The binder, an antibody Fv, covers the exposed edge of a β-strand and the neighbouring sheet face of a bacterial DUF397 domain-containing protein. Structures and outcomes here are all computed, so each verdict reflects a prediction about the interface and no measured affinity.

Target: MADHKHNHSADEVKTATIAETDNFMIWTAEDGEGETTYNLELGNVTLHFFKEEWDEFLKLVRSIKK

Starting design: VH: QVQLQESGPGLVKPSETLSLTCTVSGGSKMRRNMYFGWIRQPPGKGLEWIGSIQVGGSTYYNPSLKSRVTISVDTSKNQFSLKMNSMTAADTAVYYCARILIEIFIGSGGLISMYFAYWGQGTLVTVSS VL: QSALTQPPSVSGAPGQRVAISCTGSSANTGSGIVIHWYQQLPRTAPKLLIYGGAFRASGVPDRFSGSQSGTSASLVITGLQPEDEADYFCQSYDSSTGRAVFGTGTKVTVL

Predicted structure:
Amino acid sequence: MADHKHNHSADEVKTATIAETDNFMIWTAEDGEGETTYNLELGNVTLHFFKEEWDEFLKLVRSIKK
Amino acid sequence: QVQLQESGPGLVKPSETLSLTCTVSGGSKMRRNMYFGWIRQPPGKGLEWIGSIQVGGSTYYNPSLKSRVTISVDTSKNQFSLKMNSMTAADTAVYYCARILIEIFIGSGGLISMYFAYWGQGTLVTVSS
Amino acid sequence: QSALTQPPSVSGAPGQRVAISCTGSSANTGSGIVIHWYQQLPRTAPKLLIYGGAFRASGVPDRFSGSQSGTSASLVITGLQPEDEADYFCQSYDSSTGRAVFGTGTKVTVL
């Protein structure tokens, strides 16, 4: 997937890739006040979550029955 | 990598219909819920959105062009097309096709936006008698 | 009809900072919009530069940054380089109508 080089300056949004598969990616964007957006790239759509919604999404995913 | 390529005539007579096709390659097969669009640029001028299509869904048009524009898709050929009726000299422009990606901001009332992530190289269409 | 207004041109010497504004014409709403930015080098197709208001597309140098406040957005180029001489367009999307609108365009000249 693409290399997300976001916000290199010291006072701007910091980004990091935290997970990826061949076609999907999760990366984070953190502003100067410590607020984090979780970004889920699914090919044709990207979902941007605030932390509260992200935590609930993870709870949902962890509840998937095998 | 997604690649888009416009094809069609470079010269169209006034009052006739422009027909362009965009062939999409280098990525996943074209399928339901993908979005594609057409944009044009008169020589030396800015970009004008013509319209967009959701595969298997709705088609959206610039209000100023809506009466004479049709966008369609053929998923079996990985192609989508533009038809524009009643061409005039003012329609002389470079025509671009593009793949549209969607983003949704969860927790902000579901704010949705779209952007043109991949562009064809463009094809000049001249309207001349 | 919505419009996105940009200055027709901006200029700077190599190494300088330039900023390009993109302002919506919706006078009666304070609703947030998401602005995307495109670079168009001479005689080439536009290329995605910034999406989602602030996220750089793949391969875009970090001297390019985007920000938004209210109905206005800004593209900033720091450390201006000769290859940054191009046309720059902002773009918005209205989810209620499914319509996209491009800004009027800004030519960046490197002195």

Numbering runs sequentially along each chain. Heavy-chain CDR-H3 lies along the target's strand, with Ile102, Ile104 and Ile106 making backbone hydrogen bonds to the stretch from target Asn44 to His48. Light-chain CDR-L2 rests beside it, against target Trp27 and His48. Each trial is compared with the parent sequence, the best design up to that point.

## Trial 1: heavy-chain I104M

Ile104, midway along the paired stretch, lies against target Val45 and Leu47 and bonds through its backbone to Thr46 and His48. The I104M variant's engagement with the target likely remains steady, and the parent sequence stays.

Methionine keeps the backbone bonds but loses the side-chain contacts. Meanwhile heavy-chain Ile106 picks up target Leu47, and heavy-chain Arg99 hydrogen-bonds to target Asn44. Preserved strand pairing, perhaps with some help from these neighbours, may explain the tolerance.

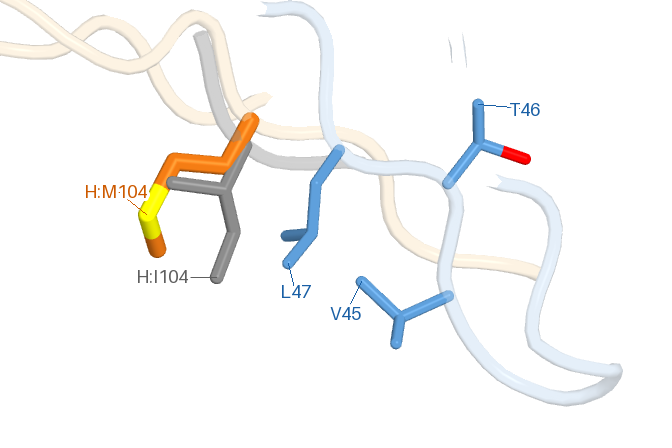
Heavy-chain I104M beside target Val45, Thr46 and Leu47, with the old side chain gray, the new one orange and target residues blue. The close-ups each come from a single predicted structure, whose polar contacts are dashed; the text follows the consensus of the predictions, so the two can differ.

## Trial 2: heavy-chain E103L

Glu103, in CDR-H3, hydrogen-bonds to target His48. E103L is expected to weaken binding and is dropped.

The variant has no reliable placement on the target. Leucine's side chain cannot accept a hydrogen bond, so losing the polar partner for the histidine is a plausible cause.

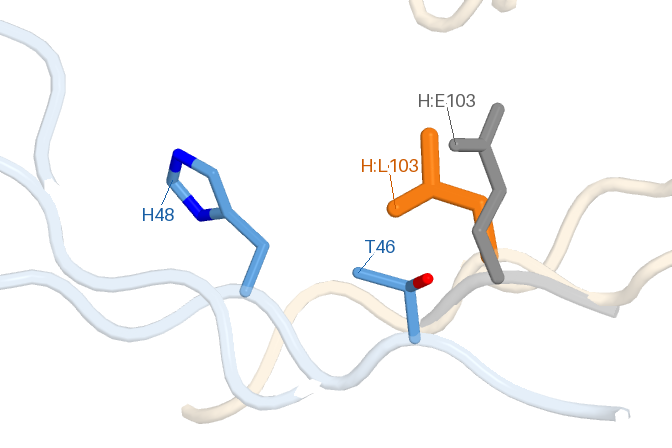
Heavy-chain E103L with target Thr46 and His48.

## Trial 3: heavy-chain E103V+I106L

Along with Glu103 and its bond to target His48, this trial changes Ile106, which pairs with the His48 backbone and nestles against His48, Phe49 and Glu53. The predicted effect of E103V+I106L is strongly unfavorable for binding, and neither swap is kept.

Again the complex is too uncertain to read. Valine cannot replace the glutamate's hydrogen bond, and leucine branches differently from isoleucine, but their contributions cannot be separated.

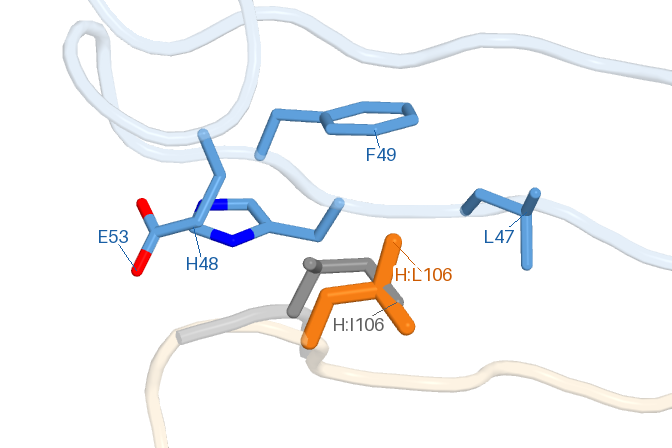
Heavy-chain I106L among target Leu47, His48, Phe49 and Glu53.

## Trial 4: heavy-chain I106M

Here Ile106 changes alone, in its niche between target His48, Phe49 and the helical Glu53. One would expect the I106M variant to bind more weakly than the parent sequence, which stays.

Met106 holds the backbone bond and still meets His48 and Phe49, but loses Glu53. The heavy-chain Arg99 bond to target Asn44 reappears without rescuing it. Isoleucine's compact, β-branched shape favors strand geometry and probably fits better than a flexible chain.

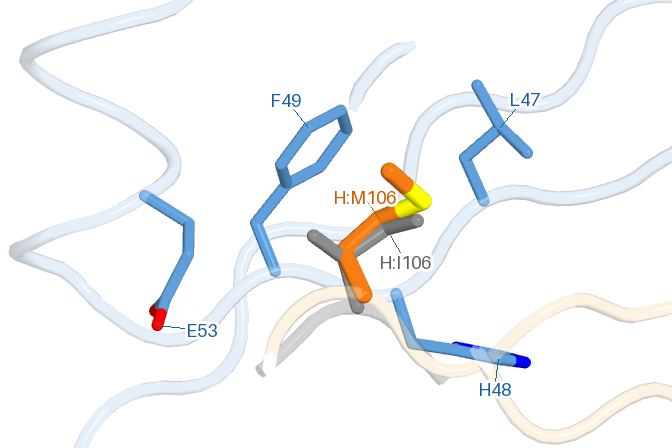
Heavy-chain I106M with target Leu47, His48, Phe49 and Glu53.

## Trial 5: heavy-chain N33R+I104H

Asn33, in CDR-H1, only grazes target Asn44, while Ile104 covers target Val45 and Leu47. The N33R+I104H variant's engagement with the target likely fades, so the pair is set aside.

Arg33 finds no lasting partner. His104 retains the backbone bonds and Leu47 but loses Val45, and heavy-chain Arg99 again reaches target Asn44. A polar ring may suit this hydrophobic patch poorly, though methionine gave up Val45 without a net cost, and the arginine could equally be responsible.

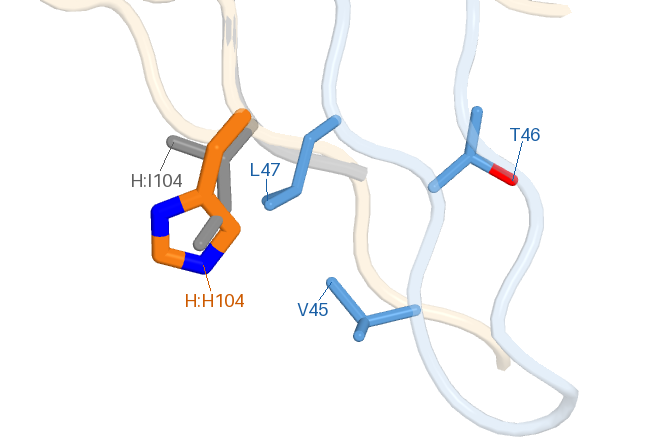
Heavy-chain I104H next to target Val45, Thr46 and Leu47.

## Trial 6: light-chain F55L

Phe55, in CDR-L2, leans on the rings of target Trp27 and His48. F55L is expected to weaken binding, and phenylalanine stays.

Leu55 keeps Trp27 but no longer reaches His48, while the heavy-chain Arg99 bond to target Asn44 turns up again. Hydrophobicity alone seems insufficient here: a broad, flat ring is probably needed to span both target side chains.

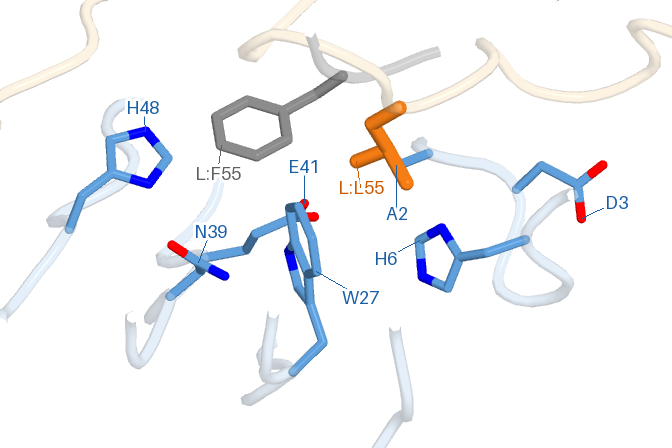
Light-chain F55L with nearby target residues including Trp27, Asn39, Glu41 and His48.

## Trial 7: light-chain F55P

The same Phe55, bridging target Trp27 and His48, now becomes proline. The modelled effect of F55P is unfavorable for binding, and the parent sequence is unchanged.

Proline reproduces the leucine pattern, with Trp27 retained, His48 lost and heavy-chain Arg99 bonded to target Asn44. That such different side chains lose the same contact supports the idea that reaching His48 matters.

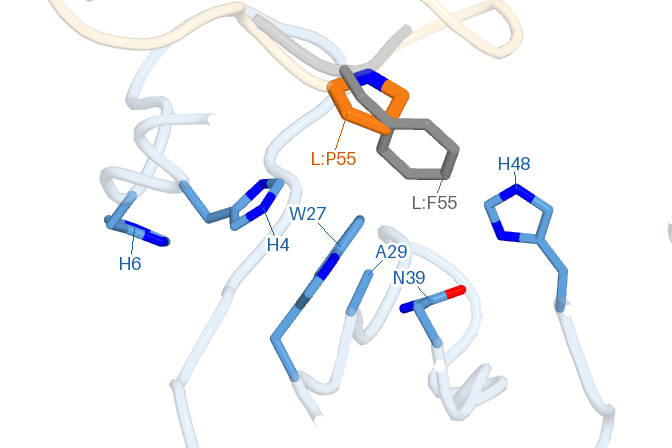
Light-chain F55P with nearby target residues including Trp27, Ala29, Asn39 and His48.

## Trial 8: heavy-chain L101K

Leu101 sits at the start of the paired CDR-H3 stretch, against Asn44 in a target loop. One would expect the L101K variant to bind about as tightly as the parent sequence, so it is not adopted.

Lys101 merely brushes target Gly43 and Asn44, and light-chain Phe55 adds a contact with target Ala29. This end of the interface is probably open enough for a charged tip to stay in solvent.

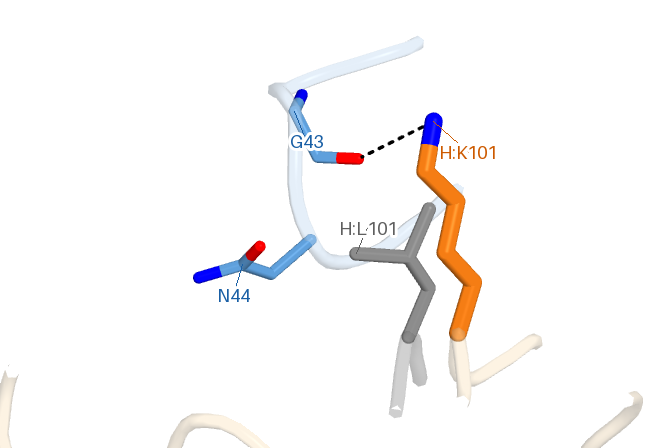
Heavy-chain L101K beside target Gly43 and Asn44.

## Trial 9: heavy-chain I106Y

Tyrosine now replaces Ile106 against target His48, Phe49 and Glu53. The I106Y variant's engagement with the target likely fades sharply, and the swap is discarded.

No trustworthy bound arrangement emerges. The rigid ring may be too large for the niche and disturb the adjacent backbone pairing. Together with methionine, it suggests a position that is particular about shape.

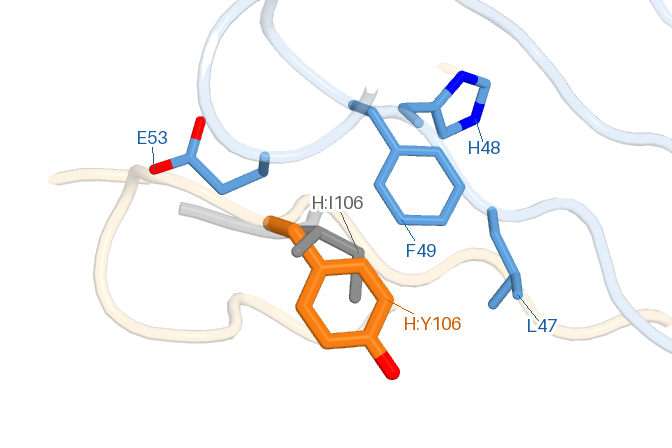
Heavy-chain I106Y with target Leu47, His48, Phe49 and Glu53.

## Trial 10: heavy-chain I104P + light-chain R56Q

Heavy-chain Ile104 bonds to the backbone of target Thr46 and His48, and light-chain Arg56, in CDR-L2, rests against target His6. I104P+R56Q is expected to weaken binding greatly and goes no further.

The binder's position becomes uncertain. Proline lacks an amide hydrogen and fits badly within a paired strand, whereas methionine and histidine both preserved the backbone bonds. That makes it the natural suspect, although R56Q is never tested alone.

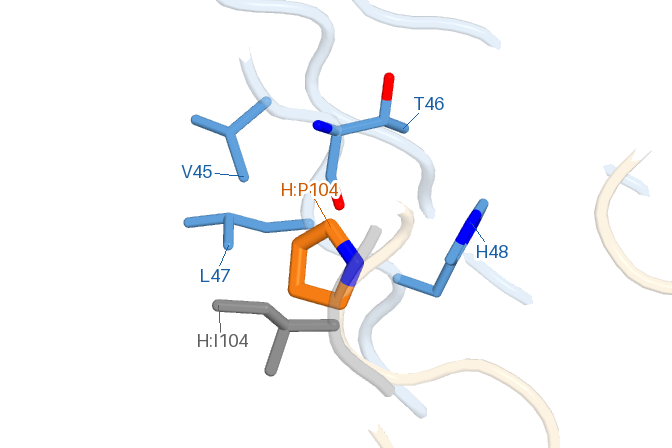
Heavy-chain I104P, laid onto the earlier design's pose, with target Val45, Thr46, Leu47 and His48.

## Trial 11: heavy-chain Y115W

Tyr115, late in CDR-H3, makes only glancing contact with target Thr46. Y115W is predicted to be unfavorable for binding, so tyrosine remains.

Trp115 has no persistent contact with the target. So marginal a loss hardly explains the result; the larger ring might instead disturb how the loop is supported.

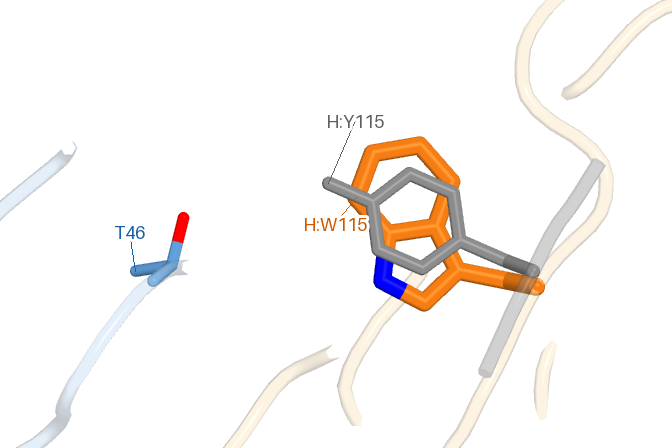
Heavy-chain Y115W near target Thr46.

## Trial 12: heavy-chain R32E

Arg32, in CDR-H1, has no regular partner on the target. One would expect the R32E variant to bind more tightly, and it becomes the parent sequence.

Glu32 is also out of contact, but the pose shifts and heavy-chain Arg99 bonds to target Asn44. That bond has appeared in poorer variants too, so the contacts do not explain the gain. The charge reversal may act indirectly, through loop conformation.

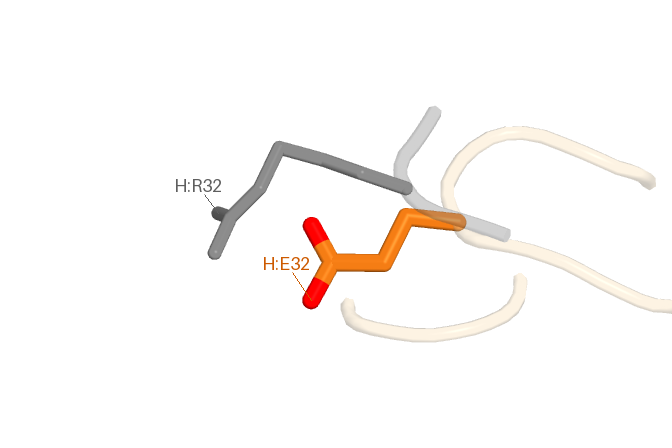
Heavy-chain R32E, with no target residue close enough to be drawn.

## Trial 13: heavy-chain F105G+L111M

Within CDR-H3, Phe105 lies against target His48, while Leu111 makes no sustained target contact. The F105G+L111M variant's engagement with the target likely fades markedly, and the R32E parent sequence stands.

The prediction gives no dependable complex. Glycine removes a ring from His48 and loosens the backbone in the paired stretch, which makes it the likelier cause, but a share for L111M cannot be excluded.

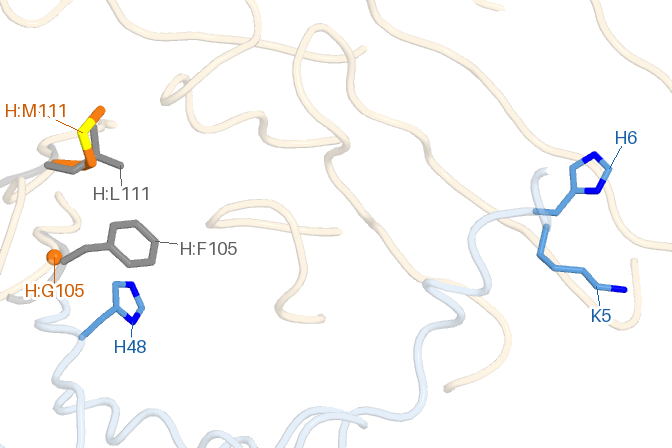
Heavy-chain F105G+L111M with target Lys5, His6 and His48.

## Trial 14: heavy-chain M34E

Met34, in CDR-H1, just skims target Asn44. M34E is expected to improve binding and joins R32E in the parent sequence.

Glu34 touches Asn44 just as lightly, and the heavy-chain Arg99 bond to that residue disappears, further evidence that it does not decide outcomes. No new contact accounts for the gain. Nor is overall charge attraction a good explanation, since the target is itself acidic.

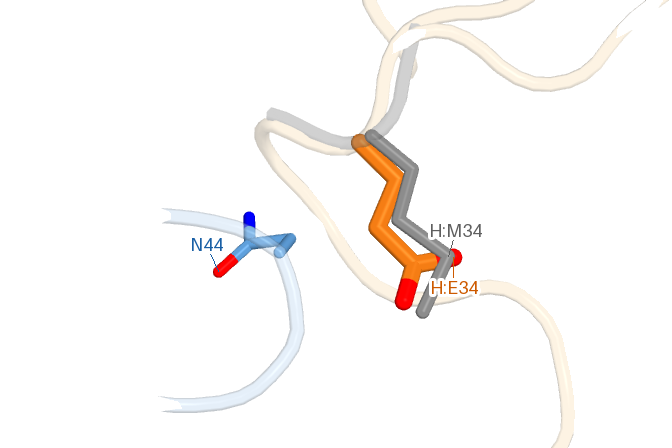
Heavy-chain M34E near target Asn44.

## Trial 15: heavy-chain S108L + light-chain A54K

Heavy-chain Ser108, just past the paired stretch, is at the fringe of target Phe50, and light-chain Ala54, in CDR-L2, has no settled contact. The computed effect of S108L+A54K is favorable for binding, and both swaps are carried forward.

Leu108 now lies against Phe50, while Lys54 runs along target Val13 and forms a salt bridge with Asp31. As the pose shifts, heavy-chain Ile106 gains target Leu47 and light-chain Arg56 bonds to the target Val13 backbone, though light-chain framework Asp62 comes near the like-charged target Glu12. Both new side chains suit their surroundings, but neither can be credited alone.

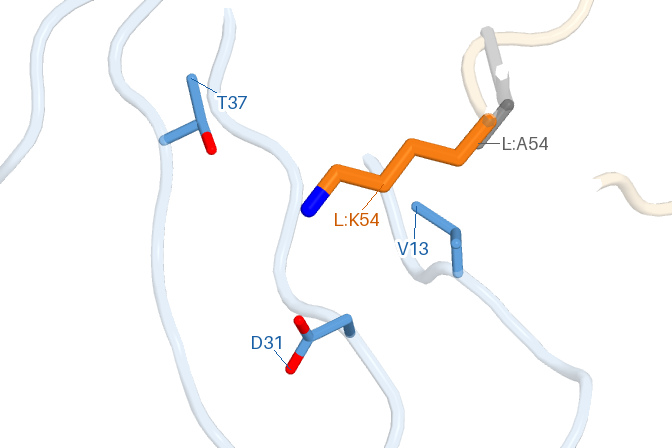
Light-chain A54K with target Val13, Asp31 and Thr37.

## What this target wants

The best design combines heavy-chain R32E, M34E and S108L with light-chain A54K. It is predicted to bind far better than the starting design, with a confidently modelled interface.

Final design: VH: QVQLQESGPGLVKPSETLSLTCTVSGGSKMRENEYFGWIRQPPGKGLEWIGSIQVGGSTYYNPSLKSRVTISVDTSKNQFSLKMNSMTAADTAVYYCARILIEIFIGLGGLISMYFAYWGQGTLVTVSS VL: QSALTQPPSVSGAPGQRVAISCTGSSANTGSGIVIHWYQQLPRTAPKLLIYGGKFRASGVPDRFSGSQSGTSASLVITGLQPEDEADYFCQSYDSSTGRAVFGTGTKVTVL

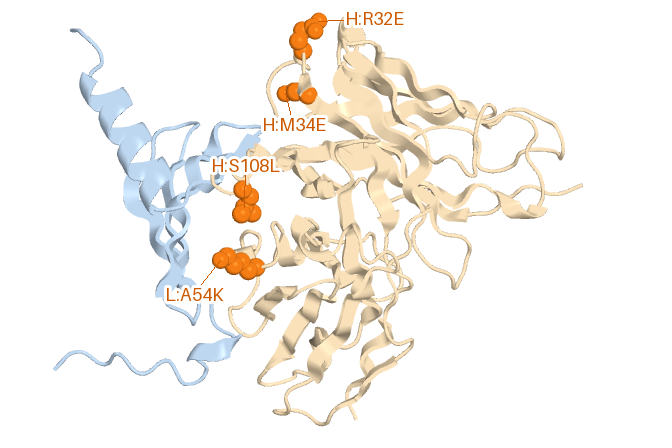
The whole final complex, with the target pale blue, the binder pale orange and side chains that differ from the start as orange spheres.

The predictions favor an unbroken CDR-H3 strand, with heavy-chain positions 102, 104 and 106 pairing along target Asn44 to His48. Position 104 accepts isoleucine or methionine, while 106 prefers isoleucine to everything tried. Target His48 is the hub, best served by a hydrogen-bonding glutamate at heavy-chain 103 and aromatic rings at light-chain 55 and probably heavy-chain 105.

At the margins, the models favor a hydrophobic heavy-chain 108 against target Phe50 together with a positive light-chain 54 near target Asp31. They also prefer glutamates at heavy-chain 32 and 34, for reasons the contacts leave open, and tolerate lysine at heavy-chain 101. They argue against stripping His48 of its partners, enlarging heavy-chain 106 or 115 and, on evidence from paired swaps only, placing proline or glycine within the strand.